An exposed β-strand poses a mixed chemical problem: its backbone needs hydrogen-bond partners, while the greasy and charged side chains around it each need suitable company. Such a site lies on our target, a winged helix-turn-helix domain-containing protein from Rhizobium.

Target sequence: MSFDEKPVRIDVVPKFKLTVDHSAHAVWVDHPTGSKVLNLTRMEFKLVDCMARHPGRMYERDELIAYCCPESETLHRTIDSHMSNLRSELAAAGARCLLVTVWGSGYKLDIETGVYFVSPRG

Starting binder, a 79-residue minibinder: QLISIELVIGLETEKYRLLFIIRIGKFAIKVFFRKKYKTYSLKVYRNGNPYEIFEAKSEEDLIEGLPKLVKELVEEELQ

A model of the two together, with the target as the first chain:
Amino acid sequence: MSFDEKPVRIDVVPKFKLTVDHSAHAVWVDHPTGSKVLNLTRMEFKLVDCMARHPGRMYERDELIAYCCPESETLHRTIDSHMSNLRSELAAAGARCLLVTVWGSGYKLDIETGVYFVSPRG
Amino acid sequence: QLISIELVIGLETEKYRLLFIIRIGKFAIKVFFRKKYKTYSLKVYRNGNPYEIFEAKSEEDLIEGLPKLVKELVEEELQ
């Protein structure tokens, strides 16, 4: 059975769907031309999981450190390094625009072109 | 000509105003002012397709960040 995604003739359907699946420990992107699993480190999986639960919410670097690395002294450069890898993986999936950089502040997931699903933890 | 800049006049809605477009080869940066949040949205297109999005929370952040973005895209285009 083929995956039925209806052709979009109006702008009410987002162009990208990003899924965080805790059962598979995987993140992938679906778009009109295909699907691609992202190759993320454990930290990058945590960062995507955090942001995908509140799409469009801007997260400051200190917030991301506190949620994902609560007991370590993680520098802003370390978070930026992980986000750079995430951006590269999104770019390989044709979805680079989903990760929005807010200059001087942090990051968020774009909700104009992206829809996000996070599976229950198993 | 590698870089061109288009000042945009009269493209304004109730929610945002398109201020200008910077074109760098296959890239275009469209810079919007968002009225509700009083912030700037920079939407980068590559060969006409959505490529990357940045936000600047103030004019100061825009002035600081935009030249760096331009430099990065010029370097990418020249590779």
């Amino acid at each position: 059975m083929s995956f039925d995604e209806k052709p979009v003739r109006i702008d009410v359907v987002p162009k990208f769907k990003l899924t965080v699946d805790h059962s598979a420990h995987a993140v992938w992107v679906d778009h009109p031309t295909g699907s691609k699993v992202l190759n993320l480190t454990r930290m990058e999986f945590k960062l995507v999981d955090c942001m995908a639960r509140h799409p469009g919410r801007m997260y400051e670097r200190d917030e991301l450190i506190a949620y994902c690395c609560p007991e370590s002294e993680t520098l802003h450069r370390t978070i930026d390094s992980h986000m750079s890898n995430l951006r590269s993986e999104l770019a390989a999936a044709g979805a680079r625009c989903l990760l929005v950089t807010v200059w001087g502040s942090g990051y968020k997931l774009d909700i104009e072109t992206g829809v996000y699903f996070v599976s229950p933890r198993g | 000509q590698l870089i061109s800049i288009e000042l945009v006049i009269g493209l304004e809605t109730e929610k945002y105003r398109l201020l200008f477009i910077i074109r760098i080869g296959k890239f275009a940066i469209k810079v919007f002012f968002r009225k509700k949040y009083k912030t700037y949205s920079l939407k980068v297109y590559r060969n006409g397709n959505p490529y990357e999005i940045f936000e600047a929370k103030s004019e100061e952040d825009l002035i600081e960040g935009l030249p760096k973005l331009v430099k990065e895209l010029v370097e990418e285009e020249l590779q």

Every structure here, and every verdict on whether binding rises, falls or holds, comes from computation rather than measurement.

At the start, the binder's fifth strand pairs with the target backbone at C97, T101 and W103. Each candidate mutates the running best, initially this design, and is compared with it. Below, target residues are marked as such, and all others are the binder's.

Problem: What follows from I53V with L69I?

Solution: The candidate ranks worse. I53 lies against target C97, V100 and D110 and shares a backbone hydrogen bond with target T101; the shorter valine keeps only the V100 contact. Helix position 69 still meets target W103, so the strand mutation is the likelier cause.

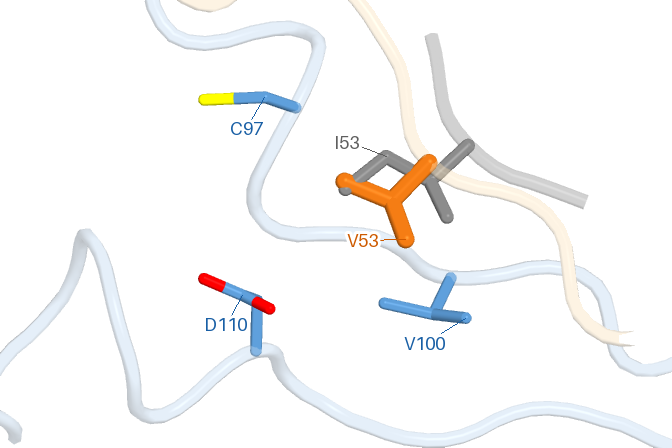
I53V beside target C97, V100 and D110, with the old side chain gray, the new one orange and target residues blue. The close-ups each come from a single predicted structure, whose polar contacts are dashed; the text follows the consensus of the predictions, so the two can differ.

Problem: How do E52M, K57E and L69Y fare together?

Solution: Predicted binding is greatly reduced. Methionine reaches target R87 and R96 but cannot replace the salt bridges of E52. Although E57 gains a hydrogen bond to target S105 and Y69 still meets target W103, the binder shifts, losing backbone bonds and the salt bridge from K43 to target E112.

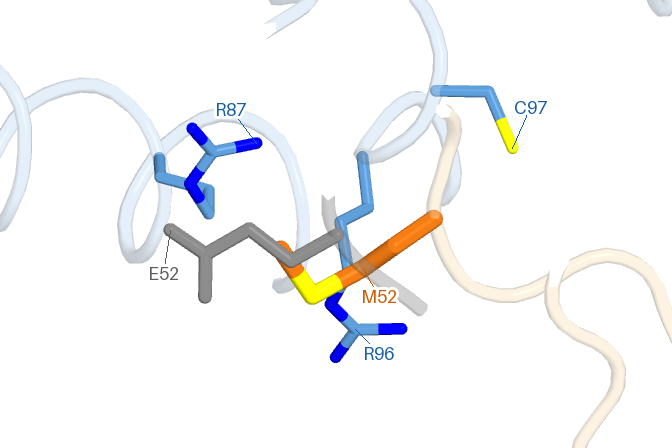
E52M with target R87, R96 and C97.

Problem: What if I53V and L69I are combined with E55A?

Solution: The candidate ranks far worse, with no reliable placement on the target. Only E55A separates it from the first candidate, so that mutation accounts for the further decline. Alanine cannot supply the salt bridge from E55 to target K108, which may matter especially when position 53 is also shortened.

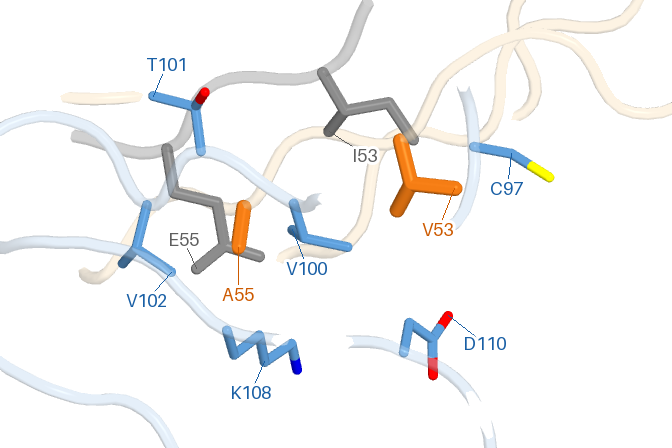
E55A and I53V near target V100, T101, V102 and K108.

Problem: What do L42R, E55K and G65M do?

Solution: They are expected to reduce affinity sharply, and the binder's position becomes uncertain. In the earlier arrangement, lysine would face the like charge of target K108, arginine would replace a greasy contact with target W103, and methionine would add bulk nearby. Any of these could contribute.

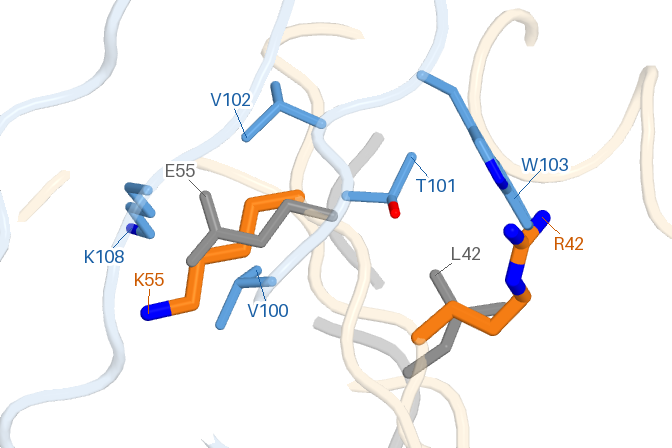
E55K and L42R laid onto the earlier pose, near target W103 and K108.

Problem: Where do K43Q, K57E and L66Q leave the design?

Solution: It comes out far behind in the prediction. Neutral Q43 gives up the salt bridge to target E112 and rests on target I10. E57 hydrogen-bonds to target S105, and Q66 remains marginal, but the binder moves and I53 loses its backbone bond to target T101.

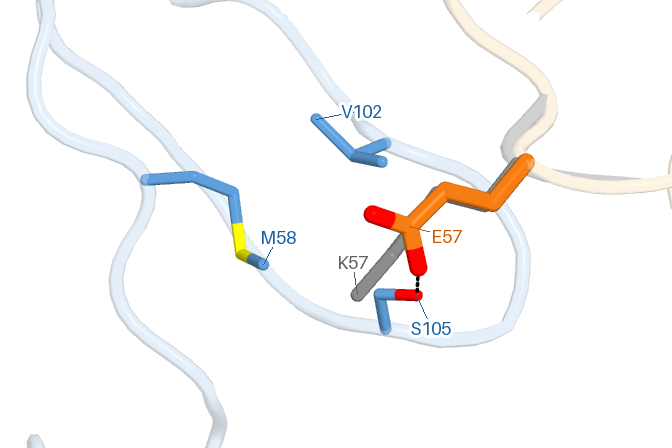
K57E near target M58, V102 and S105, with the old binder laid onto the new pose.

Problem: What is the effect of A56V with L69S?

Solution: Predicted binding falls steeply, and no dependable complex emerges. Both original residues touch target W103. Branched valine may crowd the ring, while small, polar serine may leave it poorly covered.

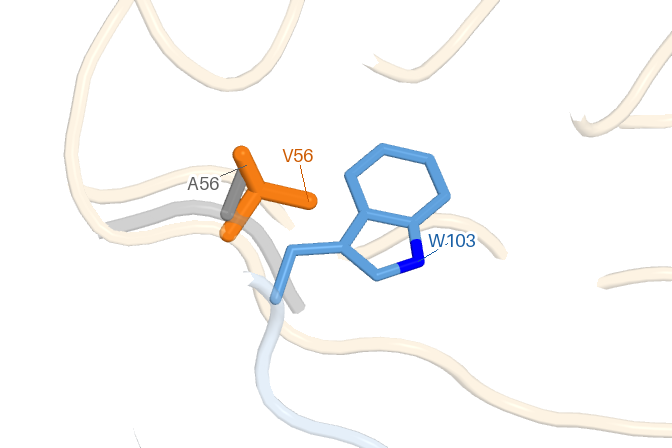
A56V laid onto the earlier pose, beside target W103.

Problem: How does the set K30Q, L42I and E77V compare?

Solution: It ranks better and becomes the running best, carrying all three mutations forward. I42 preserves the contact with target W103, Q30 now brushes target P7, V8 and R9, and V77 has no lasting target contact. Y16 also gains a contact with target I10. These small changes do not single out a cause.

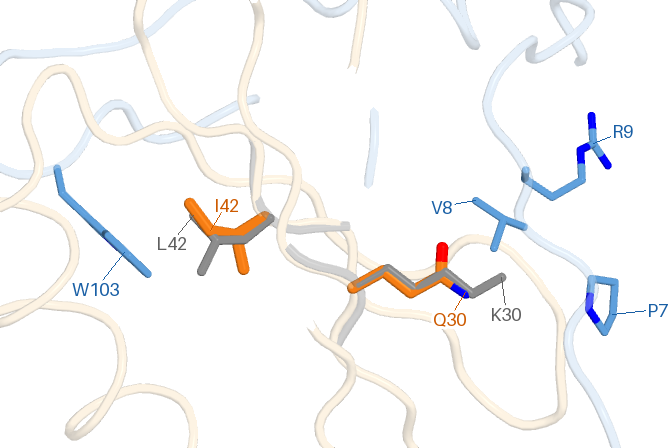
L42I and K30Q with target P7, V8, R9 and W103, the old binder laid onto the new pose.

Problem: What comes of I42L, Y45W and E55D?

Solution: The candidate ranks far worse. Surprisingly, D55 keeps the salt bridge to target K108, L42 still meets target W103, and W45 settles against target R9. The trouble may lie elsewhere: Y16 and K43 both lose their bonds to target E112, and Y16 leaves target I10.

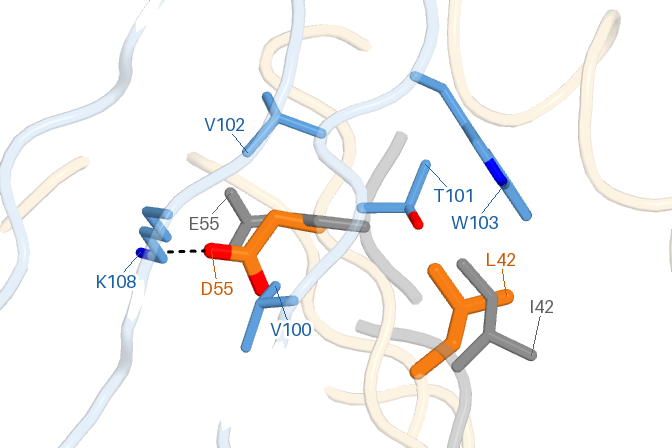
E55D and I42L near target V102, W103 and K108.

Problem: What happens with F32M, Y51F and L66R?

Solution: A large drop in affinity is expected. M32 still touches target I10 and F51 still lies along target R96, but the backbone bond from position 51 to target C97 disappears. Charged R66 only grazes target W103, where leucine now sits snugly, and both bonds to target E112 go.

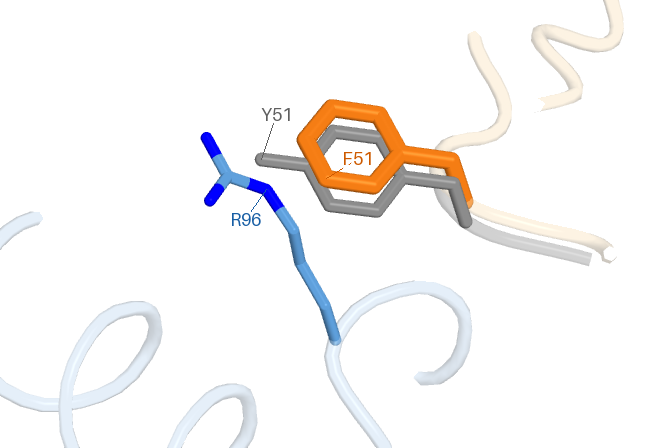
Y51F beside target R96.

Problem: How does the binder take Q1N, K43R and E55L?

Solution: It falls far behind in the prediction. Position 1 makes no steady contact either way. Arginine keeps the positive charge yet misses target E112, as Y16 now does too. L55 preserves the backbone pairing but cannot form a salt bridge with target K108.

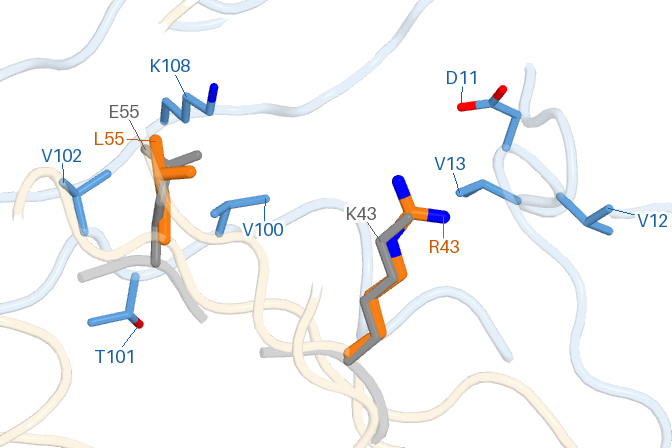
E55L and K43R near target D11, V12, V13 and K108.

Problem: What about K43R, E52S and E55A?

Solution: Predicted binding is reduced. The salt bridges to target E112, R87, R96 and K108 vanish, as does the backbone bond from Y51 to target C97, though S52 hydrogen-bonds to target R96. The contacts do not explain why the penalty is milder than the previous candidate's.

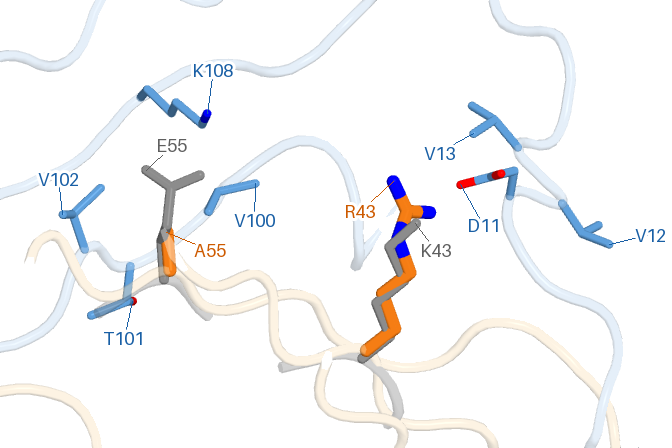
E55A and K43R near target D11, V12, V13 and K108.

Problem: What does L11V with P50L bring?

Solution: The pair comes out ahead in the prediction, and both mutations enter the running best. P50 only skims target C97, whereas leucine nestles against it, plausibly adding hydrophobic contact beside the paired strand. V11 leaves target V8 and just reaches target I10. Neither mutation is tested alone.

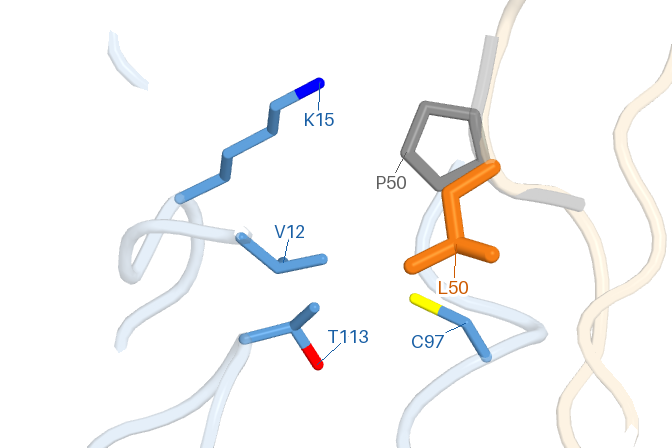
P50L among target V12, K15, C97 and T113.

Problem: What results from D61S, L62W and G65V in the helix?

Solution: The candidate ranks far worse. W62 and V65 both close in on target W103, while S61 stays peripheral and L66 loses its contact with the ring. The added bulk may displace a better fit.

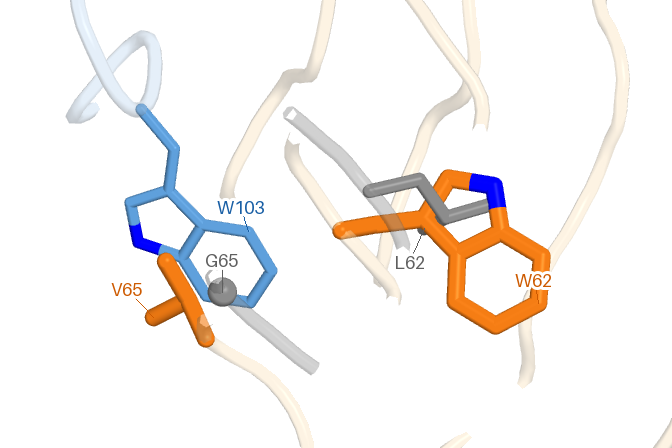
L62W and G65V beside target W103.

Problem: How do I42Y, K43R and F54E play out?

Solution: Predicted binding is much reduced, and the binder cannot be placed with confidence. F54 normally covers target T101 and W103, a surface probably ill suited to a carboxylate. The larger tyrosine and another arginine at 43 may share the blame.

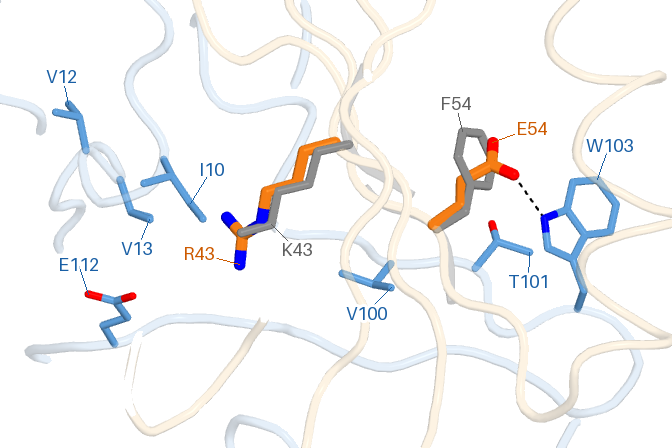
F54E and K43R near target T101, W103 and E112.

Problem: What do I21V and I42S change?

Solution: Predicted binding is essentially unchanged, so the running best stays. Even serine maintains contact with target W103, suggesting that position 42 need not be large or greasy. V21 loses target V8 and T13 loses target I10, while E55 gains target V100.

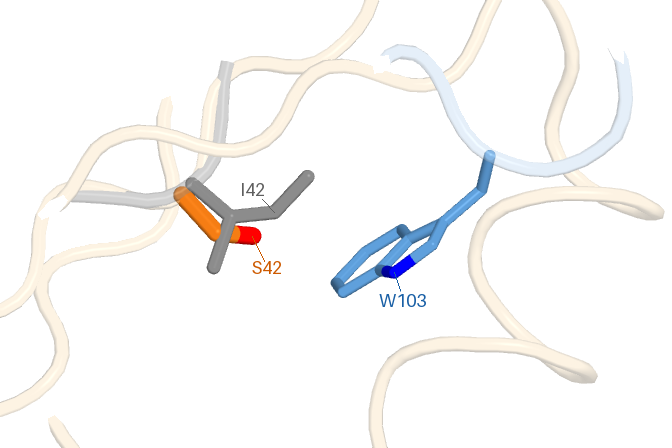
I42S beside target W103.

Problem: Where does F54L with E55Q land?

Solution: It ranks worse. Leucine keeps target W103 but no longer reaches target T101. Glutamine turns the salt bridge with target K108 into a hydrogen bond, presumably a weaker link, and Y16 loses its bond to target E112.

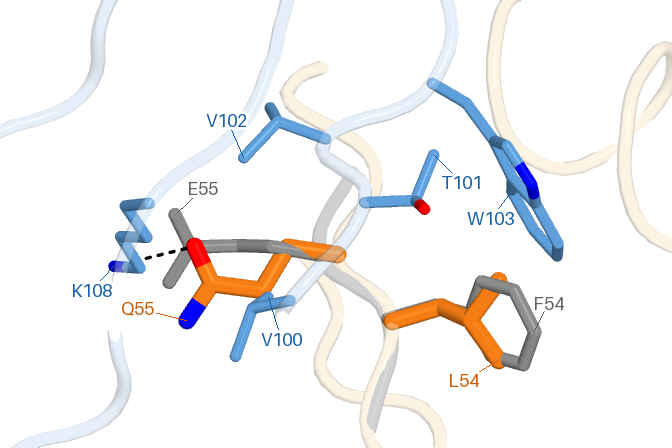
E55Q and F54L near target T101, W103 and K108.

Problem: What is the outcome of L50F with L66H?

Solution: Affinity is expected to fall heavily, and the modelled complex is unreliable. A rigid phenyl ring may fit poorly beside target C97, or polar histidine may serve target W103 less well than leucine.

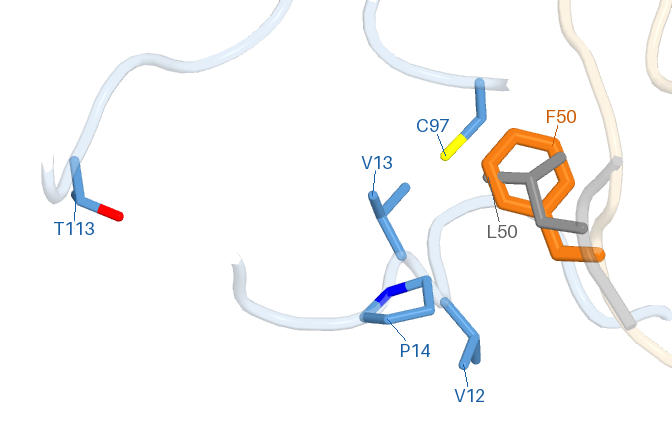
L50F among target V12, P14, C97 and T113.

Problem: How do K43Q, F54H and E55V perform?

Solution: The candidate ranks far worse. H54 hydrogen-bonds to target W103 but leaves target T101, while Q43 and V55 forfeit the salt bridges to target E112 and K108. The binder shifts, and E52 loses target R87 as well, losses that apparently outweigh the new bond.

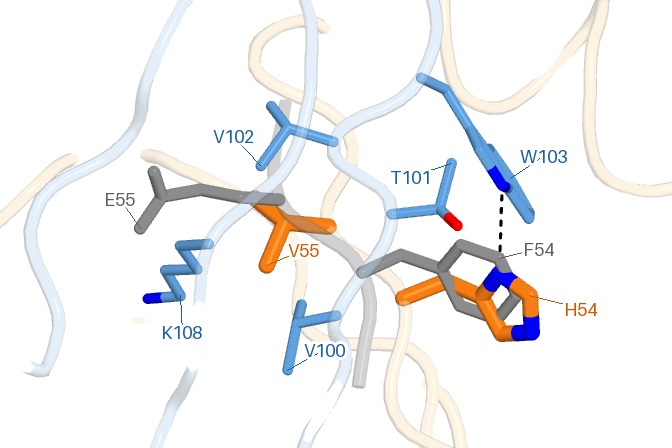
E55V and F54H near target T101, W103 and K108.

The overall best carries L11V, K30Q, L42I, P50L and E77V. It ranks far better than the start, with a confidently predicted interface.

Final sequence: QLISIELVIGVETEKYRLLFIIRIGKFAIQVFFRKKYKTYSIKVYRNGNLYEIFEAKSEEDLIEGLPKLVKELVEEVLQ

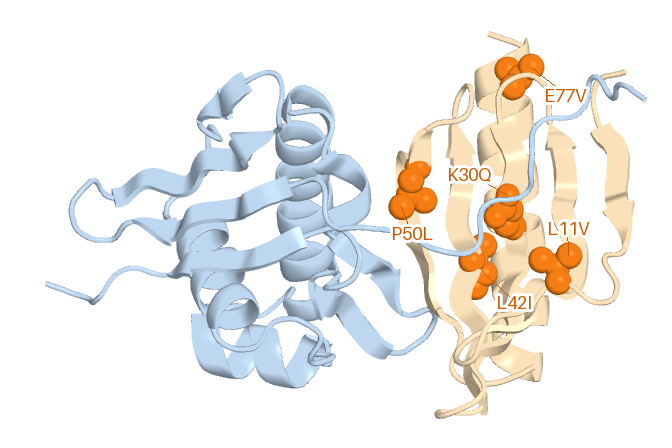
The final complex, target pale blue and binder pale orange, with side chains that differ from the start as orange spheres.

For this target, the predictions favor a strand whose backbone pairs with target C97 at position 51 and with target T101 and W103 at position 55. They favor leucine at 50 and isoleucine at 53 against target C97, tyrosine at 51 along target R96, and phenylalanine at 54 over target T101 and W103. L66 and L69 further enclose that tryptophan, while position 42 accepts isoleucine or serine.

Around this core, the preferred partners are E52 for target R87 and R96, E55 for target K108, and K43 with Y16 for target E112. Since the mutations come in groups, most individual preferences remain inferences. The predictions argue against removing these charges, against adding bulk or charge around target W103, and against assuming that lysine to arginine or glutamate to aspartate is a harmless swap.